A phenylalanine flanked by charged residues stood out on the helical surface of the target, a hemerythrin-like domain-containing protein from the Bacteroidota/Chlorobiota group. The binder was a nanobody, numbered here sequentially along its chain. All structures and effects described are model predictions, and none was checked by experiment.

Target sequence: MKHFNWKKIYDTGIVEIDKQHRHLFEIANAFYDELFSETSVPDNKKIFKILENLKDFSEFHCKYEKKIYPSEIVQQFFNIENMLVERIEELKDLYKSNNIIVLYGFAEFLRKWLLKHILILNAKDFKELLKKETFSLSCN

Starting nanobody: QVQLVESGGGLVRTGGSLRLSCAASGSIFTFNPVKWYRQAPGLQREWIATISFSGSVSYASSVEGRFTGSRENEETVYLYLNNLEPEDTAVYYCEVWVISTARNYWGQGTQVTVSS

In silico complex, binder last:
Amino acid sequence: MKHFNWKKIYDTGIVEIDKQHRHLFEIANAFYDELFSETSVPDNKKIFKILENLKDFSEFHCKYEKKIYPSEIVQQFFNIENMLVERIEELKDLYKSNNIIVLYGFAEFLRKWLLKHILILNAKDFKELLKKETFSLSCN
Amino acid sequence: QVQLVESGGGLVRTGGSLRLSCAASGSIFTFNPVKWYRQAPGLQREWIATISFSGSVSYASSVEGRFTGSRENEETVYLYLNNLEPEDTAVYYCEVWVISTARNYWGQGTQVTVSS
């Protein structure tokens, strides 16, 4: 029924990160629900409200990740995060002409962005790097 | 079921202070911004403050410097009203826009009355 369903393999094991990732799924589902509603055309006010929420939350989420992850890993997320914010601003400008095709393009971008972000955090090398840094600090 | 309850209103003299609370049934303030509005008799509802999920607060020019918003936790936010004037007399409301339903939810309001 939902467009984005949480799966156990997405869990990073960091409770607050997993909360924030689940909230990104909630925002993505709200966008998809409005865009693909069978009973009505998309409501422009709702779409812009959802996009502003996505932008604001993405910026908050990036700041949170910068505080808790090693700097070499954060560089990958920082570049990916900038792409989302820039794309949202481009979409808001393009959608002013009521061109629904740009919303569909963004929907595909958002899906790929969201899954790529989560897969990077769950990559084996990333989790092992976090464990090595945490263990080293604890043993000192 | 989403429920918001404002409290802390009352009668106060000019120059006085009050603390308003907005309490939610559940953790609906988590990652959702909360707004404060007021409505004086015979007037339209006026936005006065927004408390973002990150804790930053923006204010309408009519209250900036006198009112302070804060987020206590996932279930409670505050609005501190200082240096109150008779023109601040209104019913004060909190509102949240919940992303999962894409809808606004409002409390019933709390009356603030400022006497001269």
């Amino acid at each position: 029924m939902k467009h984005f369903n949480w799966k156990k393999i997405y869990d990073t094991g960091i409770v607050e990160i997993d909360k924030q990732h689940r909230h990104l799924f909630e925002i993505a589902n709200a966008f998809y629900d409005e865009l693909f509603s069978e009973t009505s055309v998309p409501d422009n006010k709702k779409i812009f409200k959802i996009l502003e929420n996505l932008k604001d939350f993405s910026e908050f989420h990036c700041k949170y990740e910068k505080k808790i992850y090693p700097s070499e890993i954060v560089q990958q997320f920082f570049n990916i995060e900038n792409m989302l914010v820039e794309r949202i601003e481009e979409l808001k400008d393009l959608y002013k002409s009521n061109n629904i095709i740009v919303l569909y393009g963004f929907a595909e971008f958002l899906r790929k962005w969201l899954l790529k972000h989560i897969l990077i955090l769950n990559a084996k090398d990333f989790k092992e790097l976090l464990k090595k840094e945490t263990f080293s600090l604890s043993c000192n | 079921q989403v429920q918001l309850v404002e409290s802390g209103g009352g009668l106060v003299r000019t120059g006085g202070s009050l603390r308003l609370s907005c309490a939610a049934s559940g953790s609906i303030f988590t990652f959702n911004p909360v707004k404060w509005y007021r409505q004086a008799p015979g007037l339209q509802r006026e936005w006065i403050a927004t408390i973002s999920f990150s804790g930053s607060v923006s204010y309408a020019s009519s209250v900036e410097g006198r009112f302070t918003g804060s987020r206590e936790n996932e279930e409670t936010v505050y609005l501190y009203l200082n240096n109150l004037e008779p023109e601040d007399t209104a019913v004060y409301y909190c509102e949240v826009w919940v992303i999962s339903t894409a809808r606004n939810y409002w409390g019933q309001g709390t009356q603030v009355t400022v006497s001269s």

That phenylalanine, Phe60, lay against the nanobody's Phe31, Phe53 and Ser54. Further along the site, the nanobody's Trp97 and Ile99 met at the target's Ile50. Each mutant was built on and compared with the reference, the best design up to that point.

## Mutant 1: W97E

W97E, in CDR3, was predicted to diminish binding sharply. The tryptophan had rested against the target's Lys49, Ile50 and Asn53, and with glutamate no reliable complex emerged. A possible charge pairing with Lys49 apparently could not replace a broad nonpolar surface.

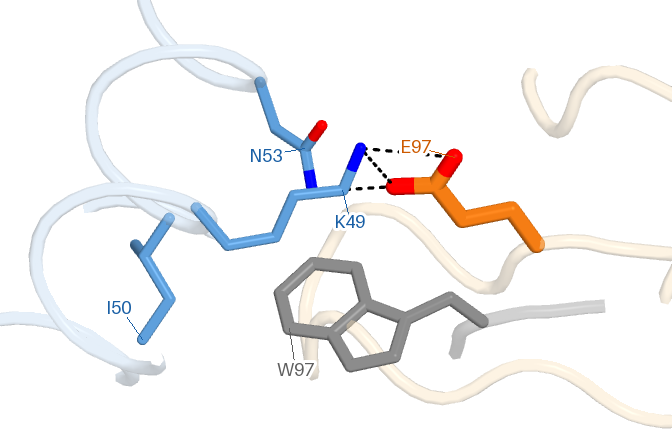
W97E beside the target's Lys49, Ile50 and Asn53, with the old side chain gray, the new one orange and target residues blue. Throughout, dashed lines are the polar contacts of just the one model drawn; the text follows the consensus of the predictions, so the two can differ.

## Mutant 2: P33F and S54R

Combining P33F in CDR1 with S54R in CDR2 underperformed badly in silico. The proline had only grazed the target's Asn53, while the serine touched Phe60. The mutant could not be placed with confidence. Either larger side chain may have crowded the interface.

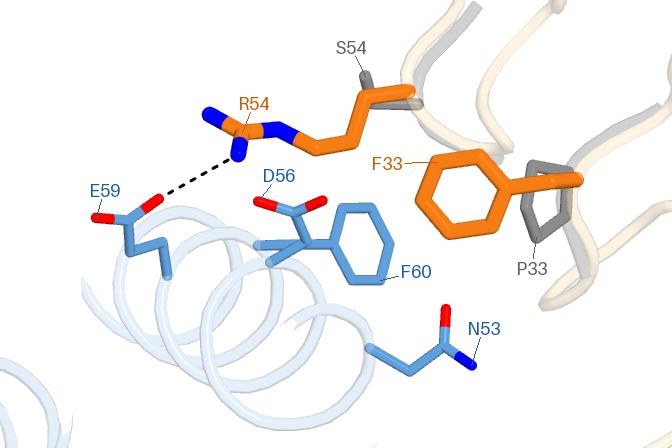
P33F and S54R with the target's Asn53, Asp56, Glu59 and Phe60.

## Mutant 3: F31D and W97D

F31D in CDR1 and W97D in CDR3 were together predicted to diminish binding severely. The nanobody's Phe31 had nestled among the target's Lys19, Gln20, His23, Phe57 and Phe60, and its Trp97 had covered Ile50. No dependable pose remained, probably because short, charged aspartates are costly to bury where aromatic rings once sat.

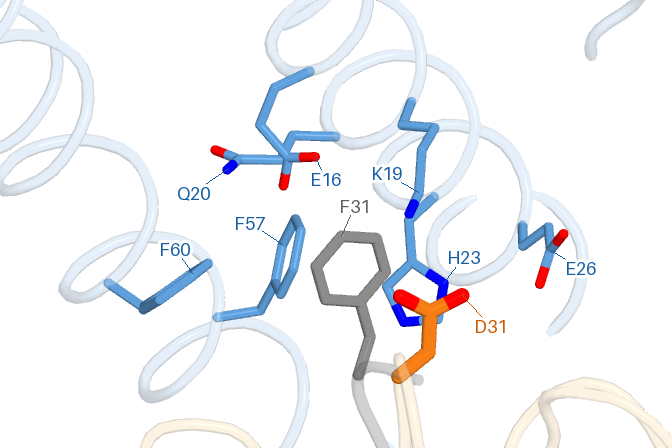
F31D, laid onto the earlier pose, among the target's Lys19, Gln20, His23, Phe57 and Phe60.

## Mutant 4: I99T

The CDR3 mutation I99T underperformed in silico. Isoleucine had contacted the target's Ile27, Ala30, Ile50 and Asn53. Threonine kept Ile27, touched His23 and Glu26, and hydrogen-bonded to Asn53, but gave up Ala30 and Ile50. The new bond seemingly did not repay the cost of putting a hydroxyl in a largely nonpolar patch.

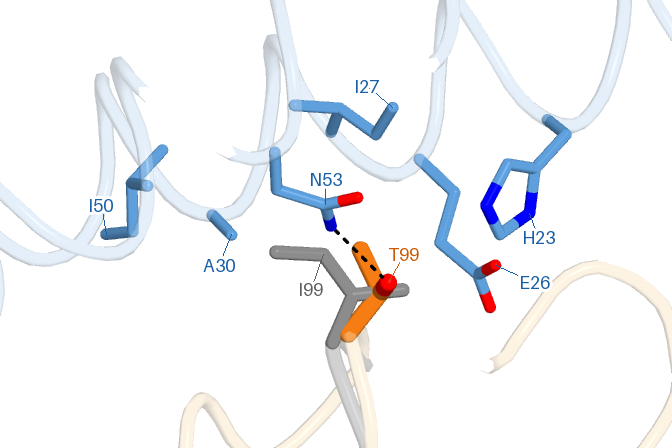
I99T near the target's His23, Glu26, Ile27, Ala30, Ile50 and Asn53.

## Mutant 5: T30F and F31H

Two CDR1 mutations, T30F and F31H, were jointly predicted to diminish binding. The threonine had merely brushed the target's Lys19, whereas the phenylalanine reached Phe57 and Phe60. The mutant's placement was uncertain. The more polar histidine may have suited those rings poorly, although T30F could also have contributed.

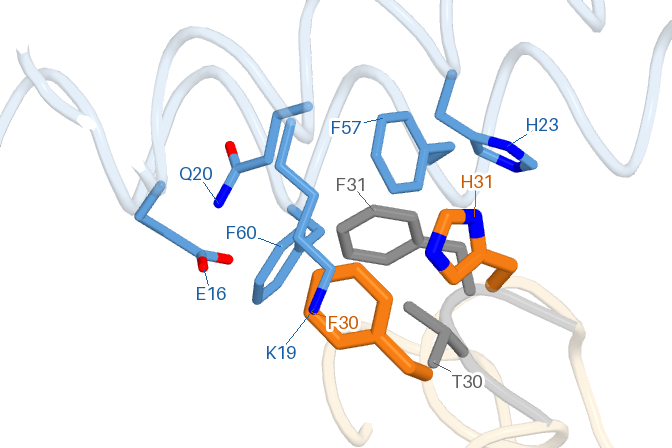
T30F and F31H near the target's Lys19, Gln20, His23, Phe57 and Phe60.

## Mutant 6: F31I

On its own, F31I underperformed by a wide margin in silico. The ring's contacts with the target's His23, Phe57 and Phe60 gave way to no trustworthy arrangement. Since isoleucine is also hydrophobic, this pocket probably needed the size and flat shape of phenylalanine.

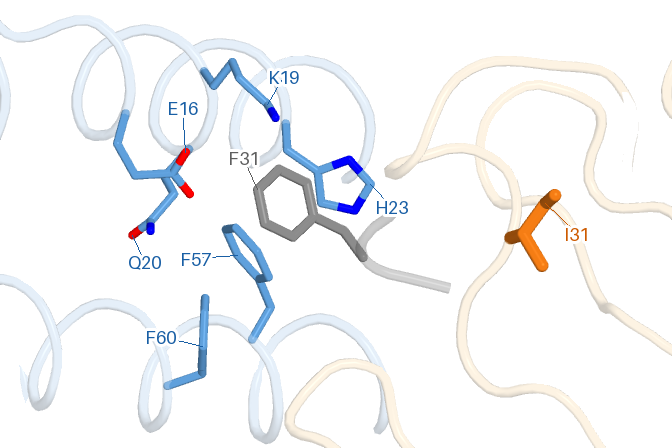
F31I, laid onto the earlier pose, with the target's Lys19, Gln20, His23, Phe57 and Phe60.

## Mutant 7: W97Q

A steep drop in predicted binding followed W97Q. Where tryptophan had lain across the target's Lys49, Ile50 and Asn53, glutamine yielded no convincing complex. Glutamine is neutral, which suggested that the earlier glutamate had suffered from more than its charge.

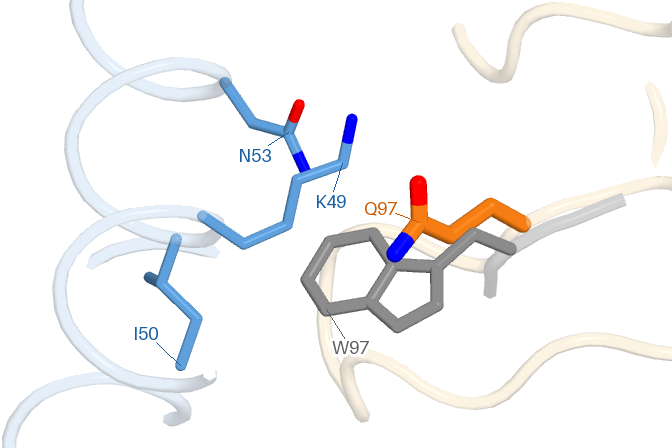
W97Q beside the target's Lys49, Ile50 and Asn53.

## Mutant 8: S52Y

S52Y, in CDR2, was predicted to boost binding and became the reference. Serine had made no lasting contact, but tyrosine reached the target's Glu52 and Asp56, lying against both and hydrogen-bonding to Glu52. Its length and hydroxyl appeared well suited to this acidic stretch.

The surrounding contacts shifted too. The nanobody's Lys35 formed a salt bridge with the target's Glu52, and its Pro33 settled against Asp56. Its Phe53 exchanged packing on Asp56 and Phe57 for a backbone hydrogen bond to Asp56, while framework Glu74 lost a salt bridge to the target's Lys19.

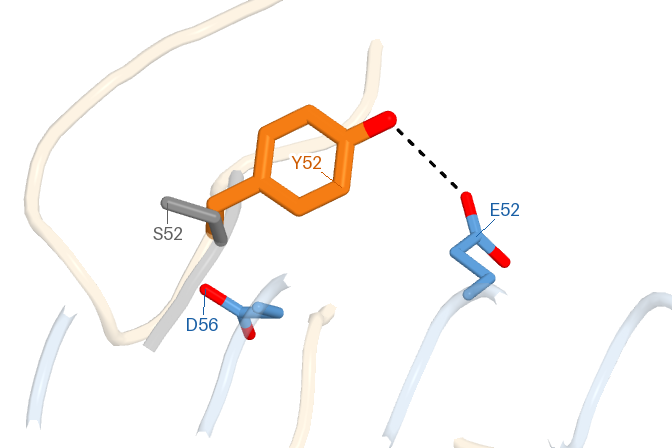
S52Y with the target's Glu52 and Asp56, the old binder laid onto the new pose.

## Mutant 9: F53Y and N104D

F53Y in CDR2 and N104D in CDR3 together outperformed the reference in silico, and both were carried forward. Like phenylalanine, the tyrosine leaned on the target's Phe60 and bonded to Asp56 through its backbone. The aspartate turned a hydrogen bond with the target's Lys49 into a salt bridge, while the nanobody's Ile99 lost touch with Glu26. The charge pair was a plausible source of the gain, but neither mutation was tried alone.

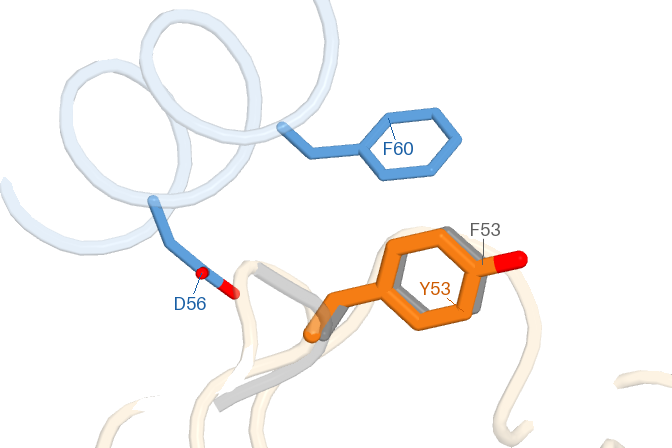
F53Y beside the target's Asp56 and Phe60.

## Mutant 10: Y52K and S100Y

Pairing Y52K in CDR2 with S100Y in CDR3 was predicted to diminish binding. Lysine still touched the target's Asp56, but lost the tyrosine's contacts with Glu52 and came close to the like-charged Lys55. The nanobody's Pro33 and Ser54 also stopped packing against Asp56. Position 100 hardly reached the target's Glu26 in either form, so the lysine seemed the likelier cause.

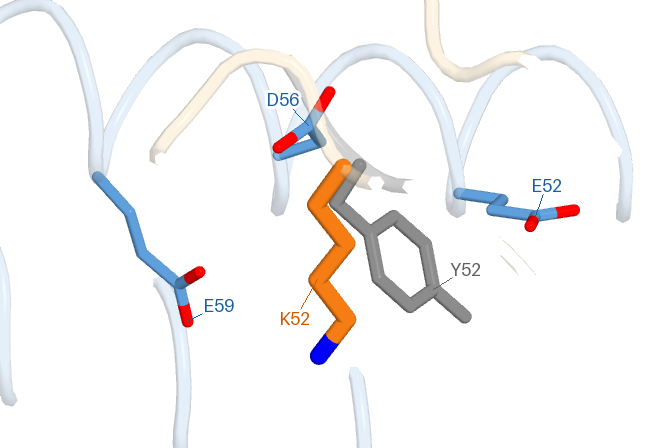
Y52K near the target's Glu52, Asp56 and Glu59.

## Mutant 11: S54E

S54E underperformed heavily in silico. In the reference, this CDR2 serine hydrogen-bonded to the target's Asp56, made backbone bonds to Asp56 and Lys63, and fitted against Asp56, Glu59 and Phe60. Glutamate retained only Phe60, and the bonds from the nanobody's Lys35 and Tyr52 to Glu52 disappeared. Added bulk, perhaps worsened by charge repulsion, probably displaced the loop.

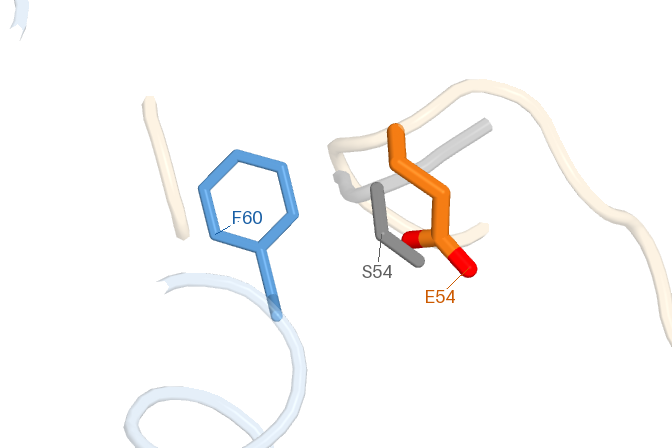
S54E beside the target's Phe60, the old binder laid onto the new pose.

## Mutant 12: W97Q

Introduced into the current reference, W97Q was again predicted to diminish binding greatly. The tryptophan now lay against the target's Lys46, Lys49 and Ile50, and glutamine left no credible pose. The contacts gained elsewhere apparently could not compensate for the missing ring.

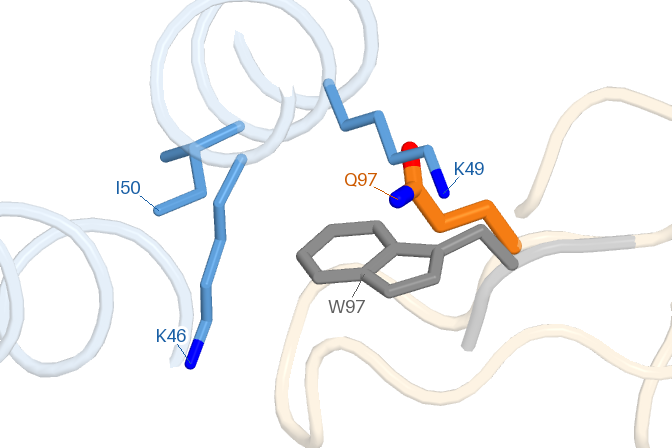
W97Q, laid onto the earlier pose, with the target's Lys46, Lys49 and Ile50.

## Mutant 13: I99V

I99V left predicted binding essentially unchanged and was not kept. Isoleucine had touched the target's Ile27, Ala30 and Ile50, whereas valine reached only Ile27. The contacts alone did not explain this tolerance. Valine resembles threonine in shape, so nonpolar character may have mattered more than reach, although the two were tried on different references.

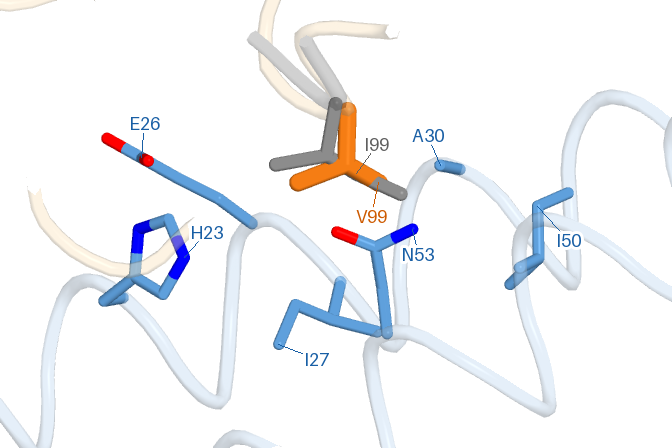
I99V near the target's Ile27, Ala30 and Ile50.

## Mutant 14: S54Y

Predicted binding fell markedly with S54Y. Tyrosine touched only the target's Phe60, forfeiting the serine's hydrogen bonds to Asp56 and Lys63. The nanobody's Tyr52 also came away from Glu52, and its Pro33 from Asp56. A neutral residue thus did much the same as glutamate, pointing to size as the shared problem.

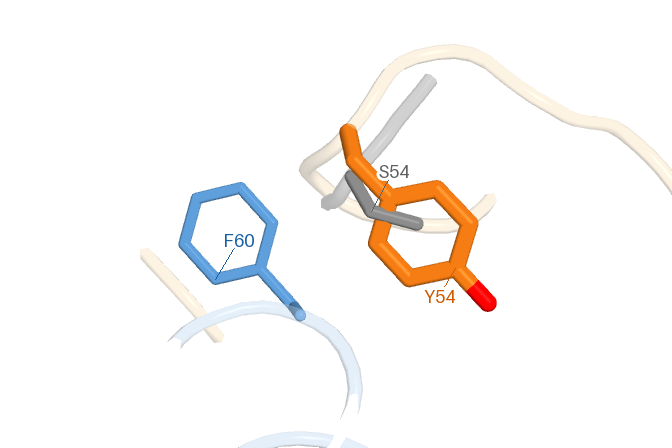
S54Y beside the target's Phe60, the old binder laid onto the new pose.

## Mutant 15: W97F

W97F outperformed the reference in silico and was retained. Phenylalanine kept the tryptophan's contacts with the target's Lys46, Lys49 and Ile50, while the nanobody's Ile99 traded Ala30 for Glu26. Unlike the polar replacements, it preserved a flat hydrophobic face. The smaller ring may have fitted better, but the contacts gave no clear reason for the gain.

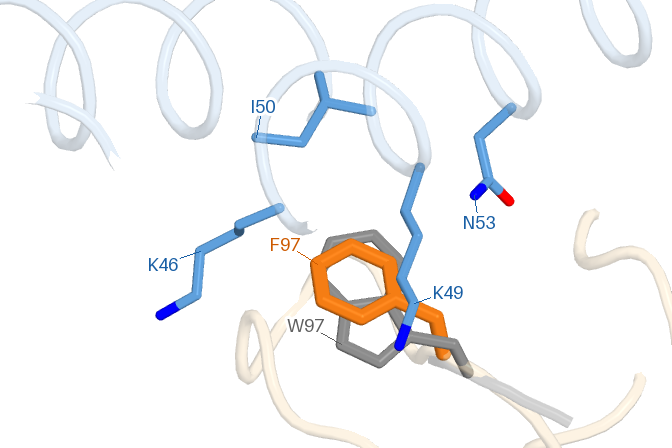
W97F with the target's Lys46, Lys49, Ile50 and Asn53.

## Mutant 16: N32R

N32R, in CDR1, performed about as well as the reference in silico and was not adopted. Asparagine had skimmed the target's Asn53 and Asp56. Arginine also grazed His23 but formed no salt bridge, and the nanobody's Phe97 lost contact with Lys46. This position appeared to contribute little.

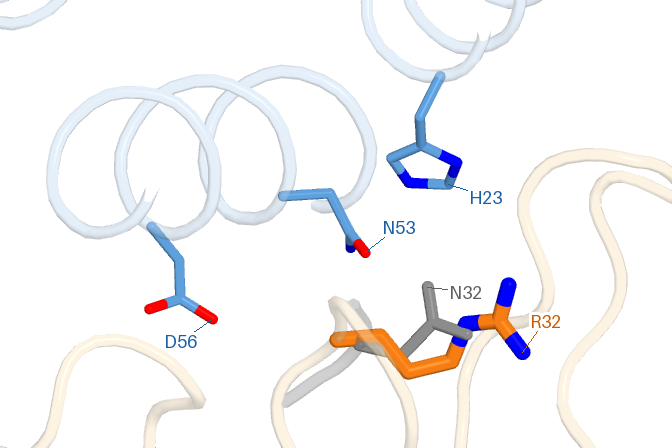
N32R near the target's His23, Asn53 and Asp56.

## The resulting design

The best design was mutant 15, carrying S52Y, F53Y, W97F and N104D. It far outperformed the starting nanobody in silico, and its interface was modelled with confidence.

Final nanobody: QVQLVESGGGLVRTGGSLRLSCAASGSIFTFNPVKWYRQAPGLQREWIATIYYSGSVSYASSVEGRFTGSRENEETVYLYLNNLEPEDTAVYYCEVFVISTARDYWGQGTQVTVSS

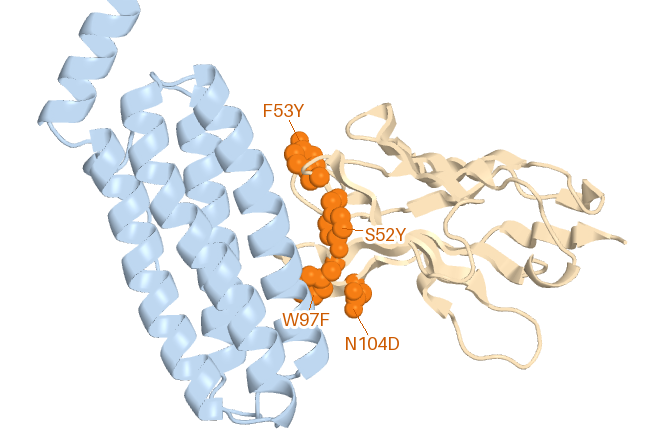
The final complex, with the target pale blue, the nanobody pale orange and side chains that differ from the start as orange spheres.

The predictions favored two aromatic anchors on the nanobody: Phe31 among the target's His23, Phe57 and Phe60, and position 97, preferably phenylalanine, over Ile50 and the neighboring lysines. Between them, a nonpolar isoleucine or valine at position 99 suited the target's Ile27.

Along the target's acidic stretch, the preferred arrangement had Tyr52 and Lys35 engaging Glu52, a small serine at position 54 bonding to Asp56 and Lys63, and an aromatic residue at position 53 against Phe60. The nanobody's Glu95 and Asp104 both paired with the target's Lys49. The predictions argued against polar side chains at binder positions 97 and 99, replacement of Phe31, bulk at position 54 and, less certainly, lysine at position 52.